The target was an ester cyclase from Pirellulaceae, or possibly one domain of it.

Target sequence: MSQLTKLARNWFELVWNQRSDEAIFDLSAKNAVGYAESDIRYFSMDTFKEFRDNVLAAMPDLHMEVEAVIEQPPDVVVRWFLTGTHTGNGFGFPPTRSRVTLRGMTWLRTDEDNKFIEGWDCWNQGRMLQIFVGAAKGNSAHNDDQQ

Starting minibinder, 71 residues: MSEGEKLIKEVEEVLKAYEDLEEKDKELQPIAFNARFFISFYKQNGTEHPAALKQLKKKLDEYKEKVEELQ

Folding the sequences together gives this model.
Amino acid sequence: MSQLTKLARNWFELVWNQRSDEAIFDLSAKNAVGYAESDIRYFSMDTFKEFRDNVLAAMPDLHMEVEAVIEQPPDVVVRWFLTGTHTGNGFGFPPTRSRVTLRGMTWLRTDEDNKFIEGWDCWNQGRMLQIFVGAAKGNSAHNDDQQ
Amino acid sequence: MSEGEKLIKEVEEVLKAYEDLEEKDKELQPIAFNARFFISFYKQNGTEHPAALKQLKKKLDEYKEKVEELQ
């Protein structure tokens, strides 16, 4: 496994599965920026950390599975699978107890010191919010007879 | 124009007006991100959700308050 693929897998394991605050800053360049859906921009890793904290607060049992990694240094793309249950109050919404599953991709770019300097997320943020506000049903592993 | 569309327009205008300040201030940046996140939700769904509008209004108020502190 190449160093870049290891770094990308470590990002998801440490930042998302292990809830490491330190990894957000240790794996990133000081001037790292990110882009979410549309033209939404993270101006700092502090902004990303607050977003991550809201997602984890909404779904304390969240797990990120890395399904595939494709690299062309200094770029790496990760296809991931998110699972969780809306049992917390992240983003200010009361828990709905809905099960959430989402697939997405994150494009990361490293600098010359092998720190992440840029990232682009592509995933259905709208669907996640629809589930959190109770406007859409999440997937339920415990409730397959819902028809 | 709906209440949600008026709110979105106001938020976009306020964020644009202070974008240079936002780029320099670590407290404005997450507030603005959350506001844009909620705006993106409305634009994608074409419908208003009262809980999300409440959070967007809260973020607008927080942003304005912080801007006033910085000026």

The target's site combined hydrophobic residues (Ile40, Phe51, Phe91, Phe93, Leu129, Val133) with polar ones (Glu37, Asp46, Glu50, Gln130). The binder met it with helix 2, the following loop and helix 3. No design was made or assayed: all structures and outcomes were computed. Each step was compared with the template, meaning the best design so far.

Step 1 tested p.Gln29Arg + p.Phe38Tyr, and predicted binding held, leaving the template unchanged. On helix 2, binder position 29 traded a hydrogen bond to target Ser44 for a salt bridge with Asp46. Binder Tyr38 hydrogen-bonded to the backbone of target Phe91 and stayed against Phe93, but lost the packing on Phe91 and Leu129. The exchanges may have cancelled out.

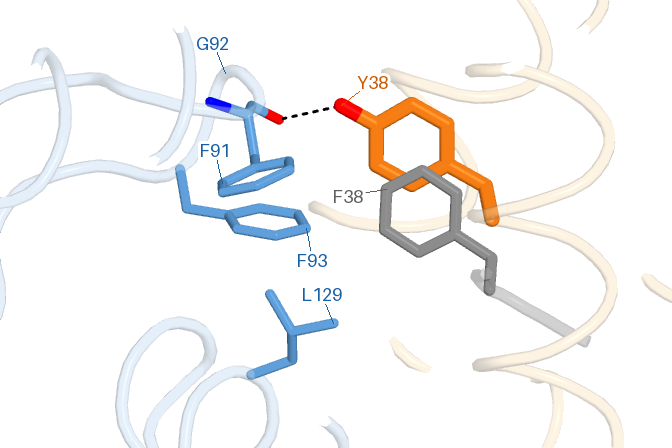
The p.Phe38Tyr substitution, old side chain gray and new orange, with target Phe91, Gly92, Phe93 and Leu129 in blue. In every panel, a dashed line is a polar contact in that particular model; the description keeps to bonds found in a majority of the models.

In step 2, p.Phe33Tyr + p.Arg36Gln seemed to hurt modelled binding. On helix 2, binder Phe33 had nestled among target Ile40, Tyr42, Thr47 and Phe51, while binder Arg36 only grazed the surface. Burying a hydroxyl there may have been costly, but the variant could not be placed reliably.

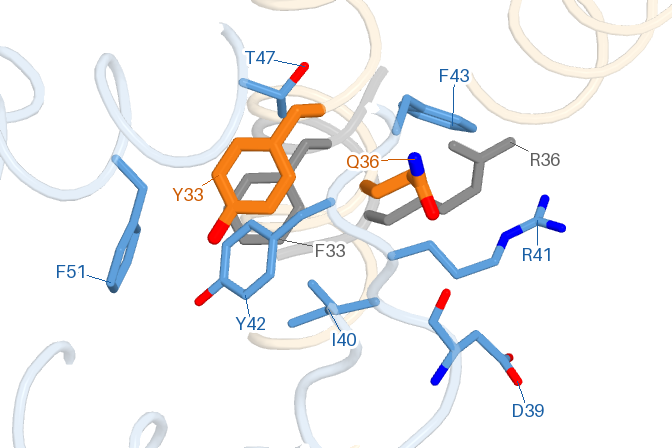
The p.Phe33Tyr + p.Arg36Gln pair with target Ile40, Tyr42, Phe43, Thr47 and Phe51.

Given p.Phe38Glu + p.Asn45Tyr in step 3, the binder was expected to bind worse. No dependable complex emerged. The substitutions removed a ring lying on target Phe91, Phe93 and Leu129, and a helix 2 amide hydrogen-bonded to target Gln130. A carboxylate probably suited that oily patch poorly.

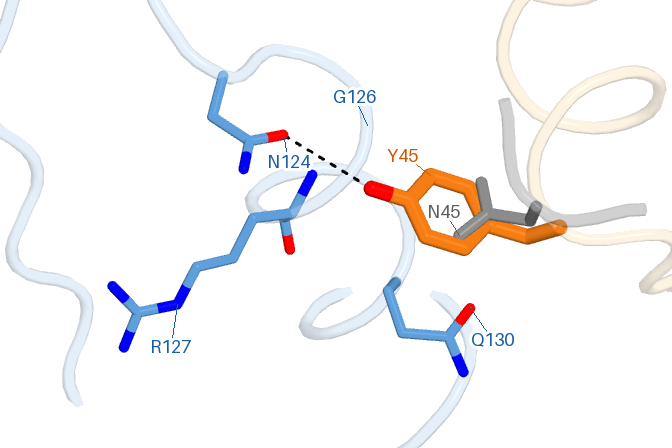
The p.Asn45Tyr substitution with target Asn124, Gly126, Arg127 and Gln130.

After p.Ser40Trp + p.Asn45Tyr in step 4, the modelled interface was plausibly more stable, and this variant became the template. On helix 2, binder Ser40 had touched target Ile40; tryptophan also reached Ser38, Gln125 and Gly126. Binder Tyr45 gave up the hydrogen bond but lay against target Gly126 and Gln130. The rings may have helped by covering more surface. Because Tyr45 was tolerated here, Glu38 became the likelier culprit in step 3.

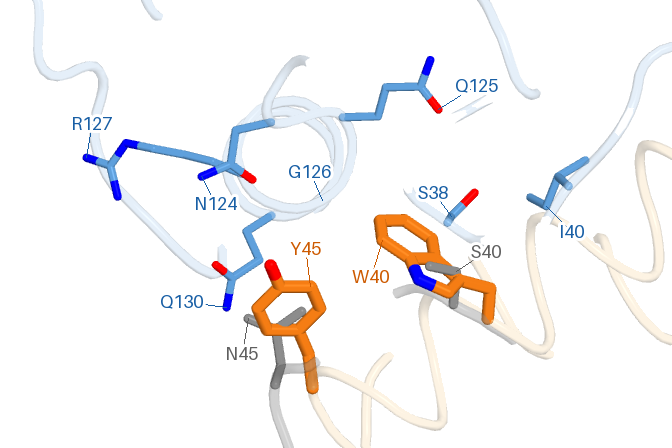
The p.Ser40Trp + p.Asn45Tyr pair with target Ser38, Ile40, Gln125, Gly126 and Gln130.

Predicted binding by the step 5 variant, p.Phe33Met + p.Trp40Asn, trailed far behind the template's. The binder lost rings facing target Phe51 and Gln125, and no trustworthy arrangement was found. Neither substitution could be blamed separately.

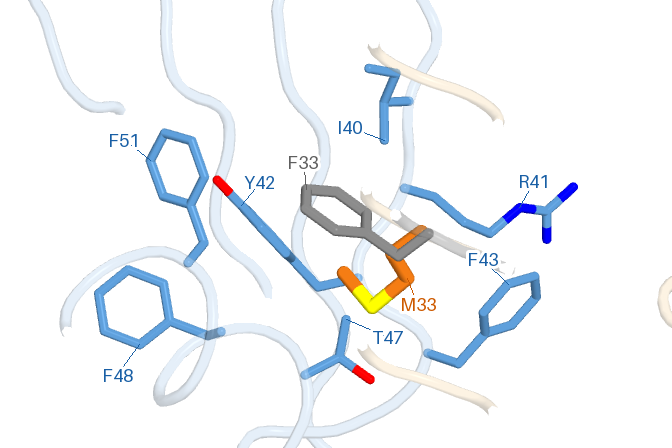
The p.Phe33Met substitution, overlaid on the earlier design's pose, with target Ile40, Tyr42, Thr47 and Phe51.

Step 6 tested p.Arg36Ile + p.Phe41Asn, and predicted binding worsened sharply. Binder Arg36 had been marginal, whereas Phe41, also on helix 2, had covered target Gly126, Leu129, Gln130 and Val133. Replacing that ring with a small amide seemed the likelier cause, although the variant's placement was uncertain.

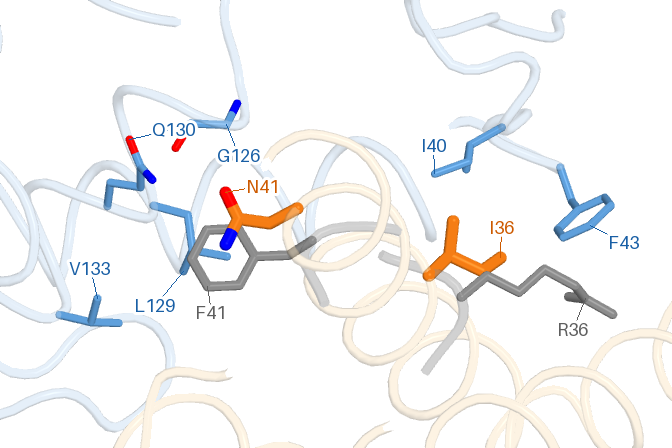
The p.Arg36Ile + p.Phe41Asn pair with target Ile40, Gly126, Leu129, Gln130 and Val133.

In step 7, p.His49Ile + p.Lys57Glu seemed to help modelled binding, and both were carried forward. In the binder's loop, Ile49 touched target Val133 as histidine had, perhaps offering a better hydrophobic match. Position 57, on binder helix 3, made no lasting contact before or after, though an indirect charge effect remained possible. Elsewhere, binder Asn34 gained a hydrogen bond to target Asn54.

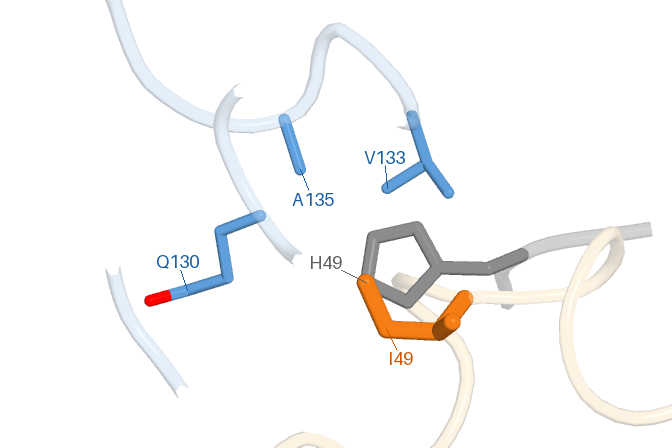
The p.His49Ile substitution with target Gln130, Val133 and Ala135.

Given p.Phe37Met + p.Tyr42Leu in step 8, the binder was expected to bind better, and it became the template. On helix 2, binder Met37 kept the ring's contacts with target Phe51, Phe91 and Leu129, exchanging Ile40 for Gln125. Flexible methionine may have fitted among these residues more easily. Binder position 42 had no steady contact in either form, but could have contributed through the fold.

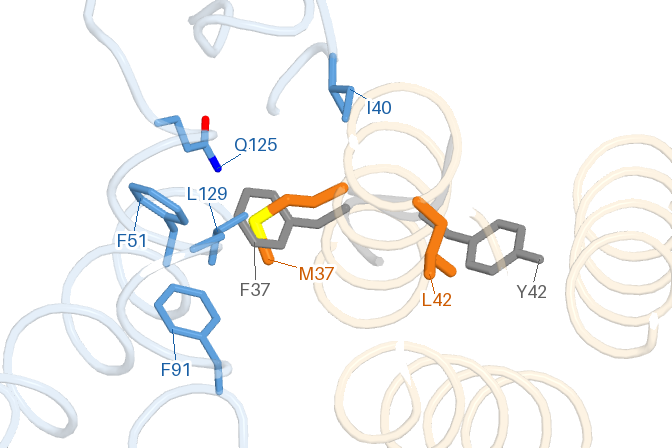
The p.Phe37Met + p.Tyr42Leu pair with target Ile40, Phe51, Phe91, Gln125 and Leu129.

After p.Met37Leu + p.Trp40Tyr in step 9, the modelled interface was plausibly less stable. Binder Leu37 touched target Ile40 in place of Gln125. Binder Tyr40 hydrogen-bonded to target Glu37 but left Gln125 and Gly126. Branched leucine may have fitted less well than methionine, though the pair hid its separate effect.

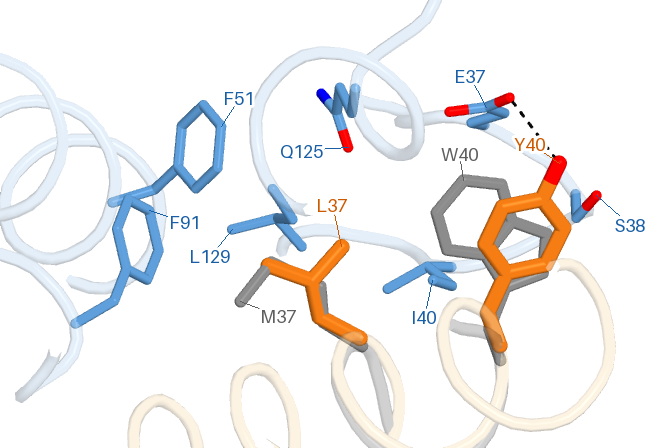
The p.Met37Leu + p.Trp40Tyr pair with target Glu37, Ile40, Phe51, Phe91 and Gln125.

Predicted binding by the step 10 variant, p.Phe41Val + p.Ala52Gly, fell far below the template's, with no reliable complex. Valine was probably too short to span target Gly126, Leu129, Gln130 and Val133 as binder Phe41 had. Binder Ala52 had only brushed target Phe93, but glycine could also have loosened helix 3.

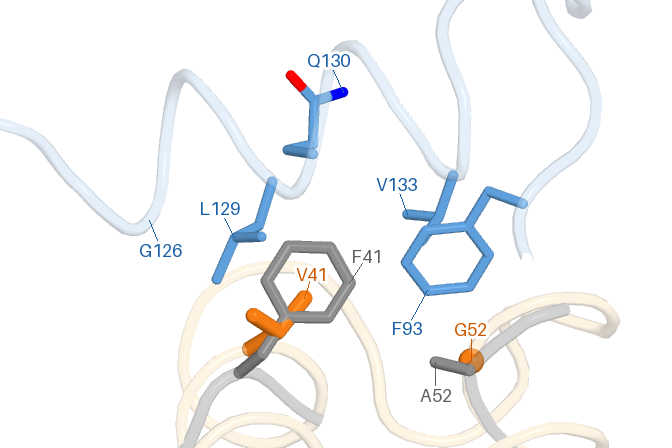
The p.Phe41Val + p.Ala52Gly pair with target Phe93, Gly126, Leu129, Gln130 and Val133.

Step 11 tested p.Gln29Lys + p.Trp40Phe, and predicted binding worsened greatly. Binder Gln29 had rested on target Phe43, and binder Trp40 on target Ser38, Gln125 and Gly126. The variant had no convincing placement, and those contacts did not explain so large a drop.

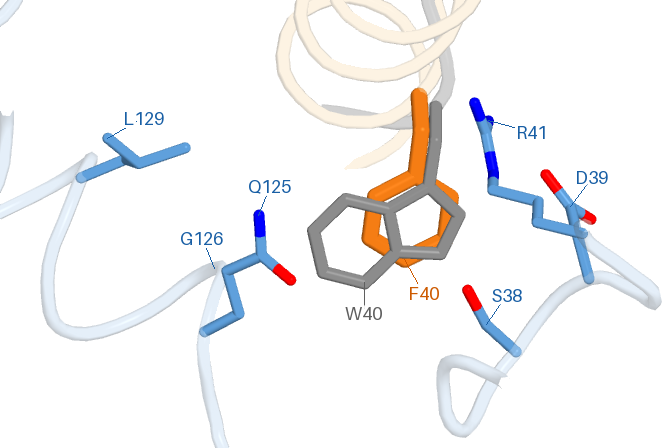
The p.Trp40Phe substitution with target Ser38, Gln125 and Gly126.

In step 12, p.Pro30Val + p.Phe38Ile seemed neutral for modelled binding, so the template stayed. On helix 2, binder Val30 kept proline's contact with target Glu50 but lost Thr47. Binder Ile38 no longer reached target Phe91 or Phe93. Removing a helical proline, or a new hydrogen bond from binder Asn34 to target Glu50, may have compensated.

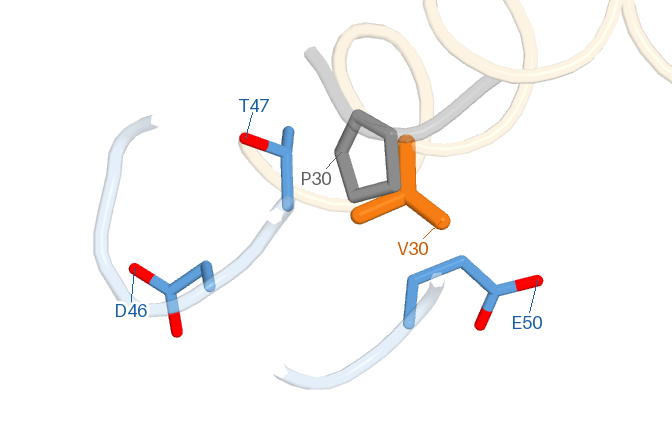
The p.Pro30Val substitution with target Asp46, Thr47 and Glu50.

Given p.Arg36Leu + p.Trp40Thr in step 13, the binder was expected to bind much as before, and neither was kept. Both new side chains only skimmed target Ile40, and tryptophan's packing on target Gln125 and Gly126 vanished. That packing was apparently dispensable, which pointed toward binder Tyr45 as the useful part of step 4.

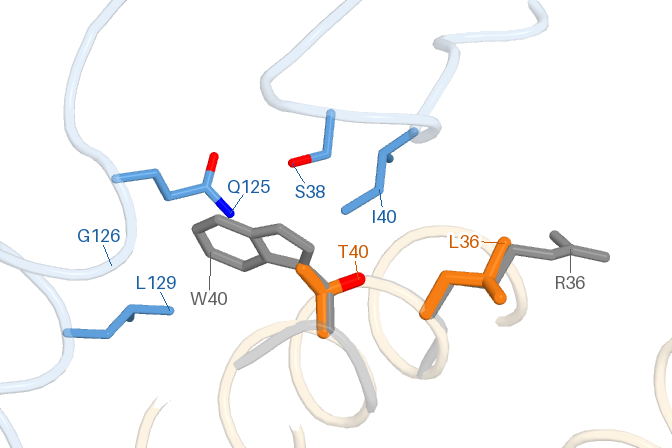
The p.Arg36Leu + p.Trp40Thr pair with target Ser38, Ile40, Gln125 and Gly126.

After p.Phe33Ala + p.Tyr45Thr in step 14, the modelled interface was plausibly as stable as before, and the template stood. Binder Ala33 retained only target Thr47 from the ring's broad footprint. Binder Thr45 left target Gly126 but hydrogen-bonded to Gln130, while binder Asn34 bonded to target Glu50. These polar gains may have offset the lost packing.

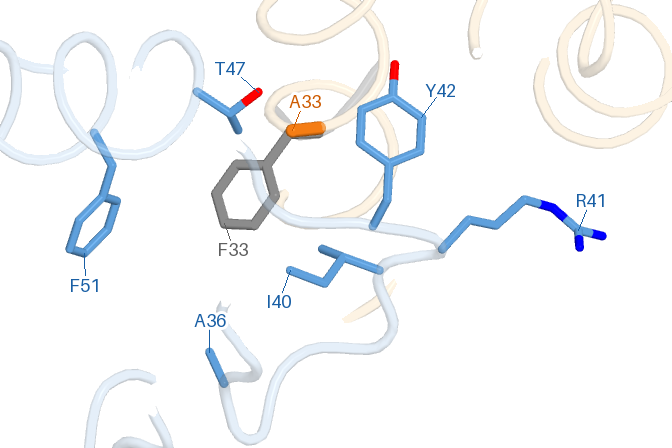
The p.Phe33Ala substitution with target Ala36, Ile40, Tyr42, Thr47 and Phe51.

Predicted binding by the step 15 variant, p.Lys26Gly + p.Phe33Leu, lagged far behind the template's, and its placement was unresolved. Glycine removed binder Lys26's salt bridge to target Asp46 and may have destabilized helix 2. Since binder position 33 had just tolerated losing its ring, glycine was the stronger suspect, though leucine's shape could also have mattered.

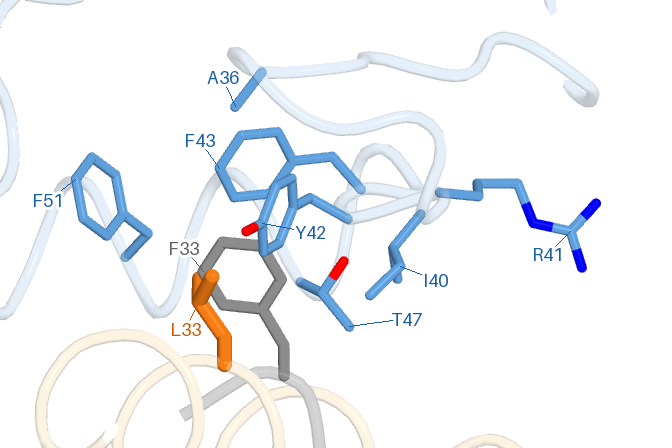
The p.Phe33Leu substitution with target Ala36, Ile40, Tyr42, Thr47 and Phe51.

Step 16 tested p.Pro30Lys + p.Trp40Ser, and predicted binding improved, giving a new template. Binder Lys30 lost proline's contact with target Thr47 and lay against Glu50 without forming a salt bridge. The restored binder Ser40 replaced tryptophan's packing with a hydrogen bond to target Glu37, and binder Asn34 bonded to target Glu50. A helix-friendly, positive residue near the target's acids may have worked together with these bonds.

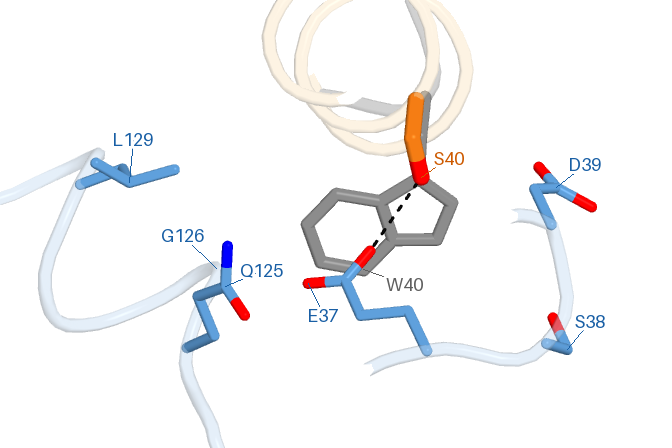
The p.Trp40Ser substitution with target Glu37, Ser38, Gln125 and Gly126.

In step 17, p.Lys30Arg + p.Phe38Ile seemed to hurt modelled binding badly. Binder Arg30 still touched target Glu50, while binder Ile38 again lost target Phe91 and Phe93. That loss was the visible change, yet it had been tolerated in step 12, so either its cost depended on context or arginine contributed.

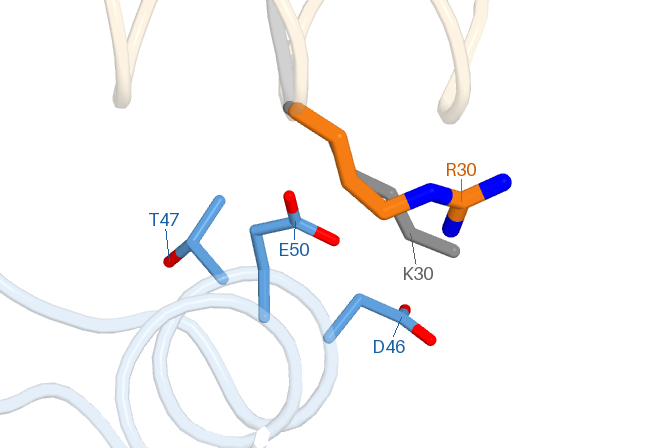
The p.Lys30Arg substitution with target Asp46, Thr47 and Glu50.

Given p.Phe38Leu + p.Ala51Tyr in step 18, the binder was expected to bind far worse. Binder Leu38 lost target Phe91 and scarcely reached Phe93. On helix 3, binder Tyr51 kept alanine's contacts with target Phe93 and Val133 and added Pro94. Lost aromatic packing, crowding by tyrosine, or both could have been responsible.

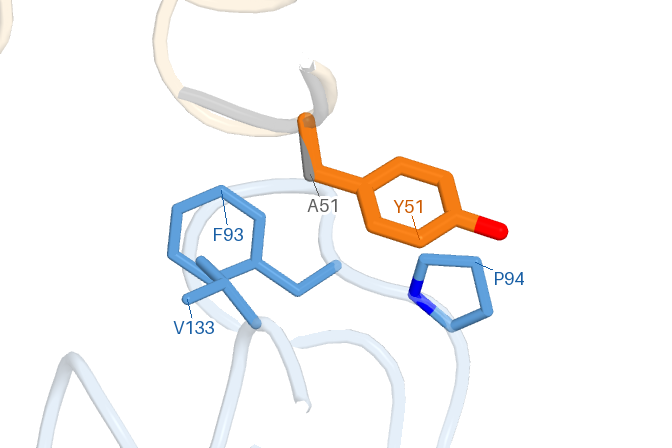
The p.Ala51Tyr substitution with target Phe93, Pro94 and Val133.

After p.Phe33Val + p.Ala52Val in step 19, the modelled interface was plausibly about as stable, and the template was retained. Binder Val33 kept target Phe43 and Thr47 but lost Phe51, while binder Val52 settled against target Phe93, which alanine had merely grazed. Binder Phe41 and Ile49 also slipped off target Val133, and binder Ser40 gained a hydrogen bond to target Ser38. Gains and losses may have balanced.

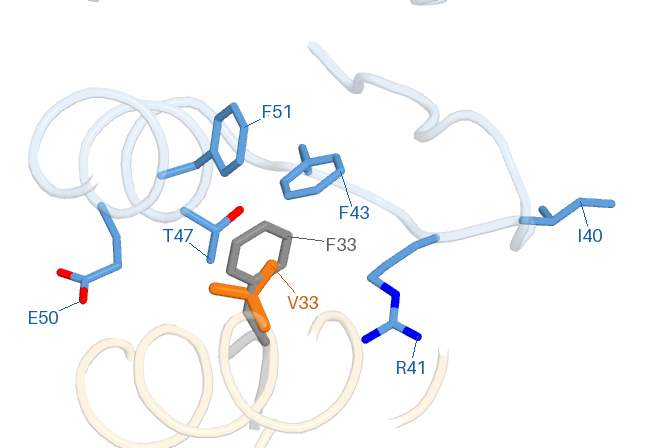
The p.Phe33Val substitution with target Ile40, Phe43, Thr47 and Phe51.

The best design overall came from step 16: MSEGEKLIKEVEEVLKAYEDLEEKDKELQKIAFNARMFISFLKQYGTEIPAALKQLEKKLDEYKEKVEELQ

It carried p.Pro30Lys + p.Phe37Met + p.Tyr42Leu + p.Asn45Tyr + p.His49Ile + p.Lys57Glu, with position 40 back at serine. Its interface was confidently modelled, and its predicted binding was far better than that of the starting design.

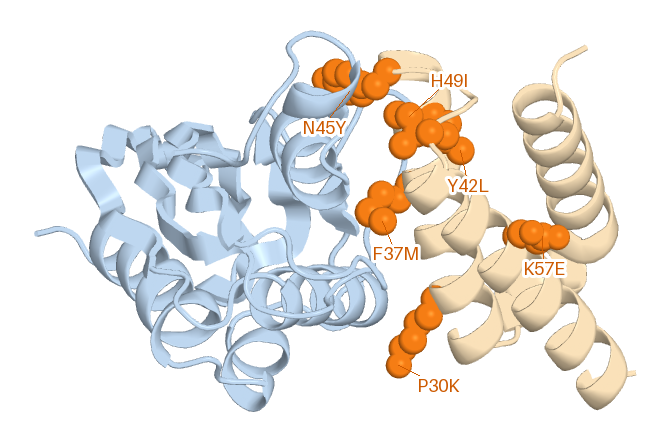
The whole final complex, target pale blue and binder pale orange, with side chains that differ from the start as orange spheres.

The predictions favored a hydrophobic center on binder helix 2: Met37 against target Phe51 and Phe91, an aromatic residue at 38 against target Phe91 and Phe93, and Phe41 across target Gly126, Leu129, Gln130 and Val133. Beside it, they favored binder Tyr45 on target Gly126 and Gln130, binder Ile49 on target Val133, and a small binder Ala51 against target Phe93. At the polar rim, the preferred design paired binder Lys26 with target Asp46, binder Lys30 and Asn34 with target Glu50, and binder Ser40 with target Glu37.

Bulk was not required at binder positions 33 or 40. Phe33 could give way to alanine or valine, although variants with tyrosine, methionine or leucine there fared poorly. The predictions argued against shrinking binder Phe41, putting a charge at 38, or introducing glycine into the helices, and aliphatic residues at 38 were risky. Because every substitution came with a partner, these preferences remained inferences from pairs.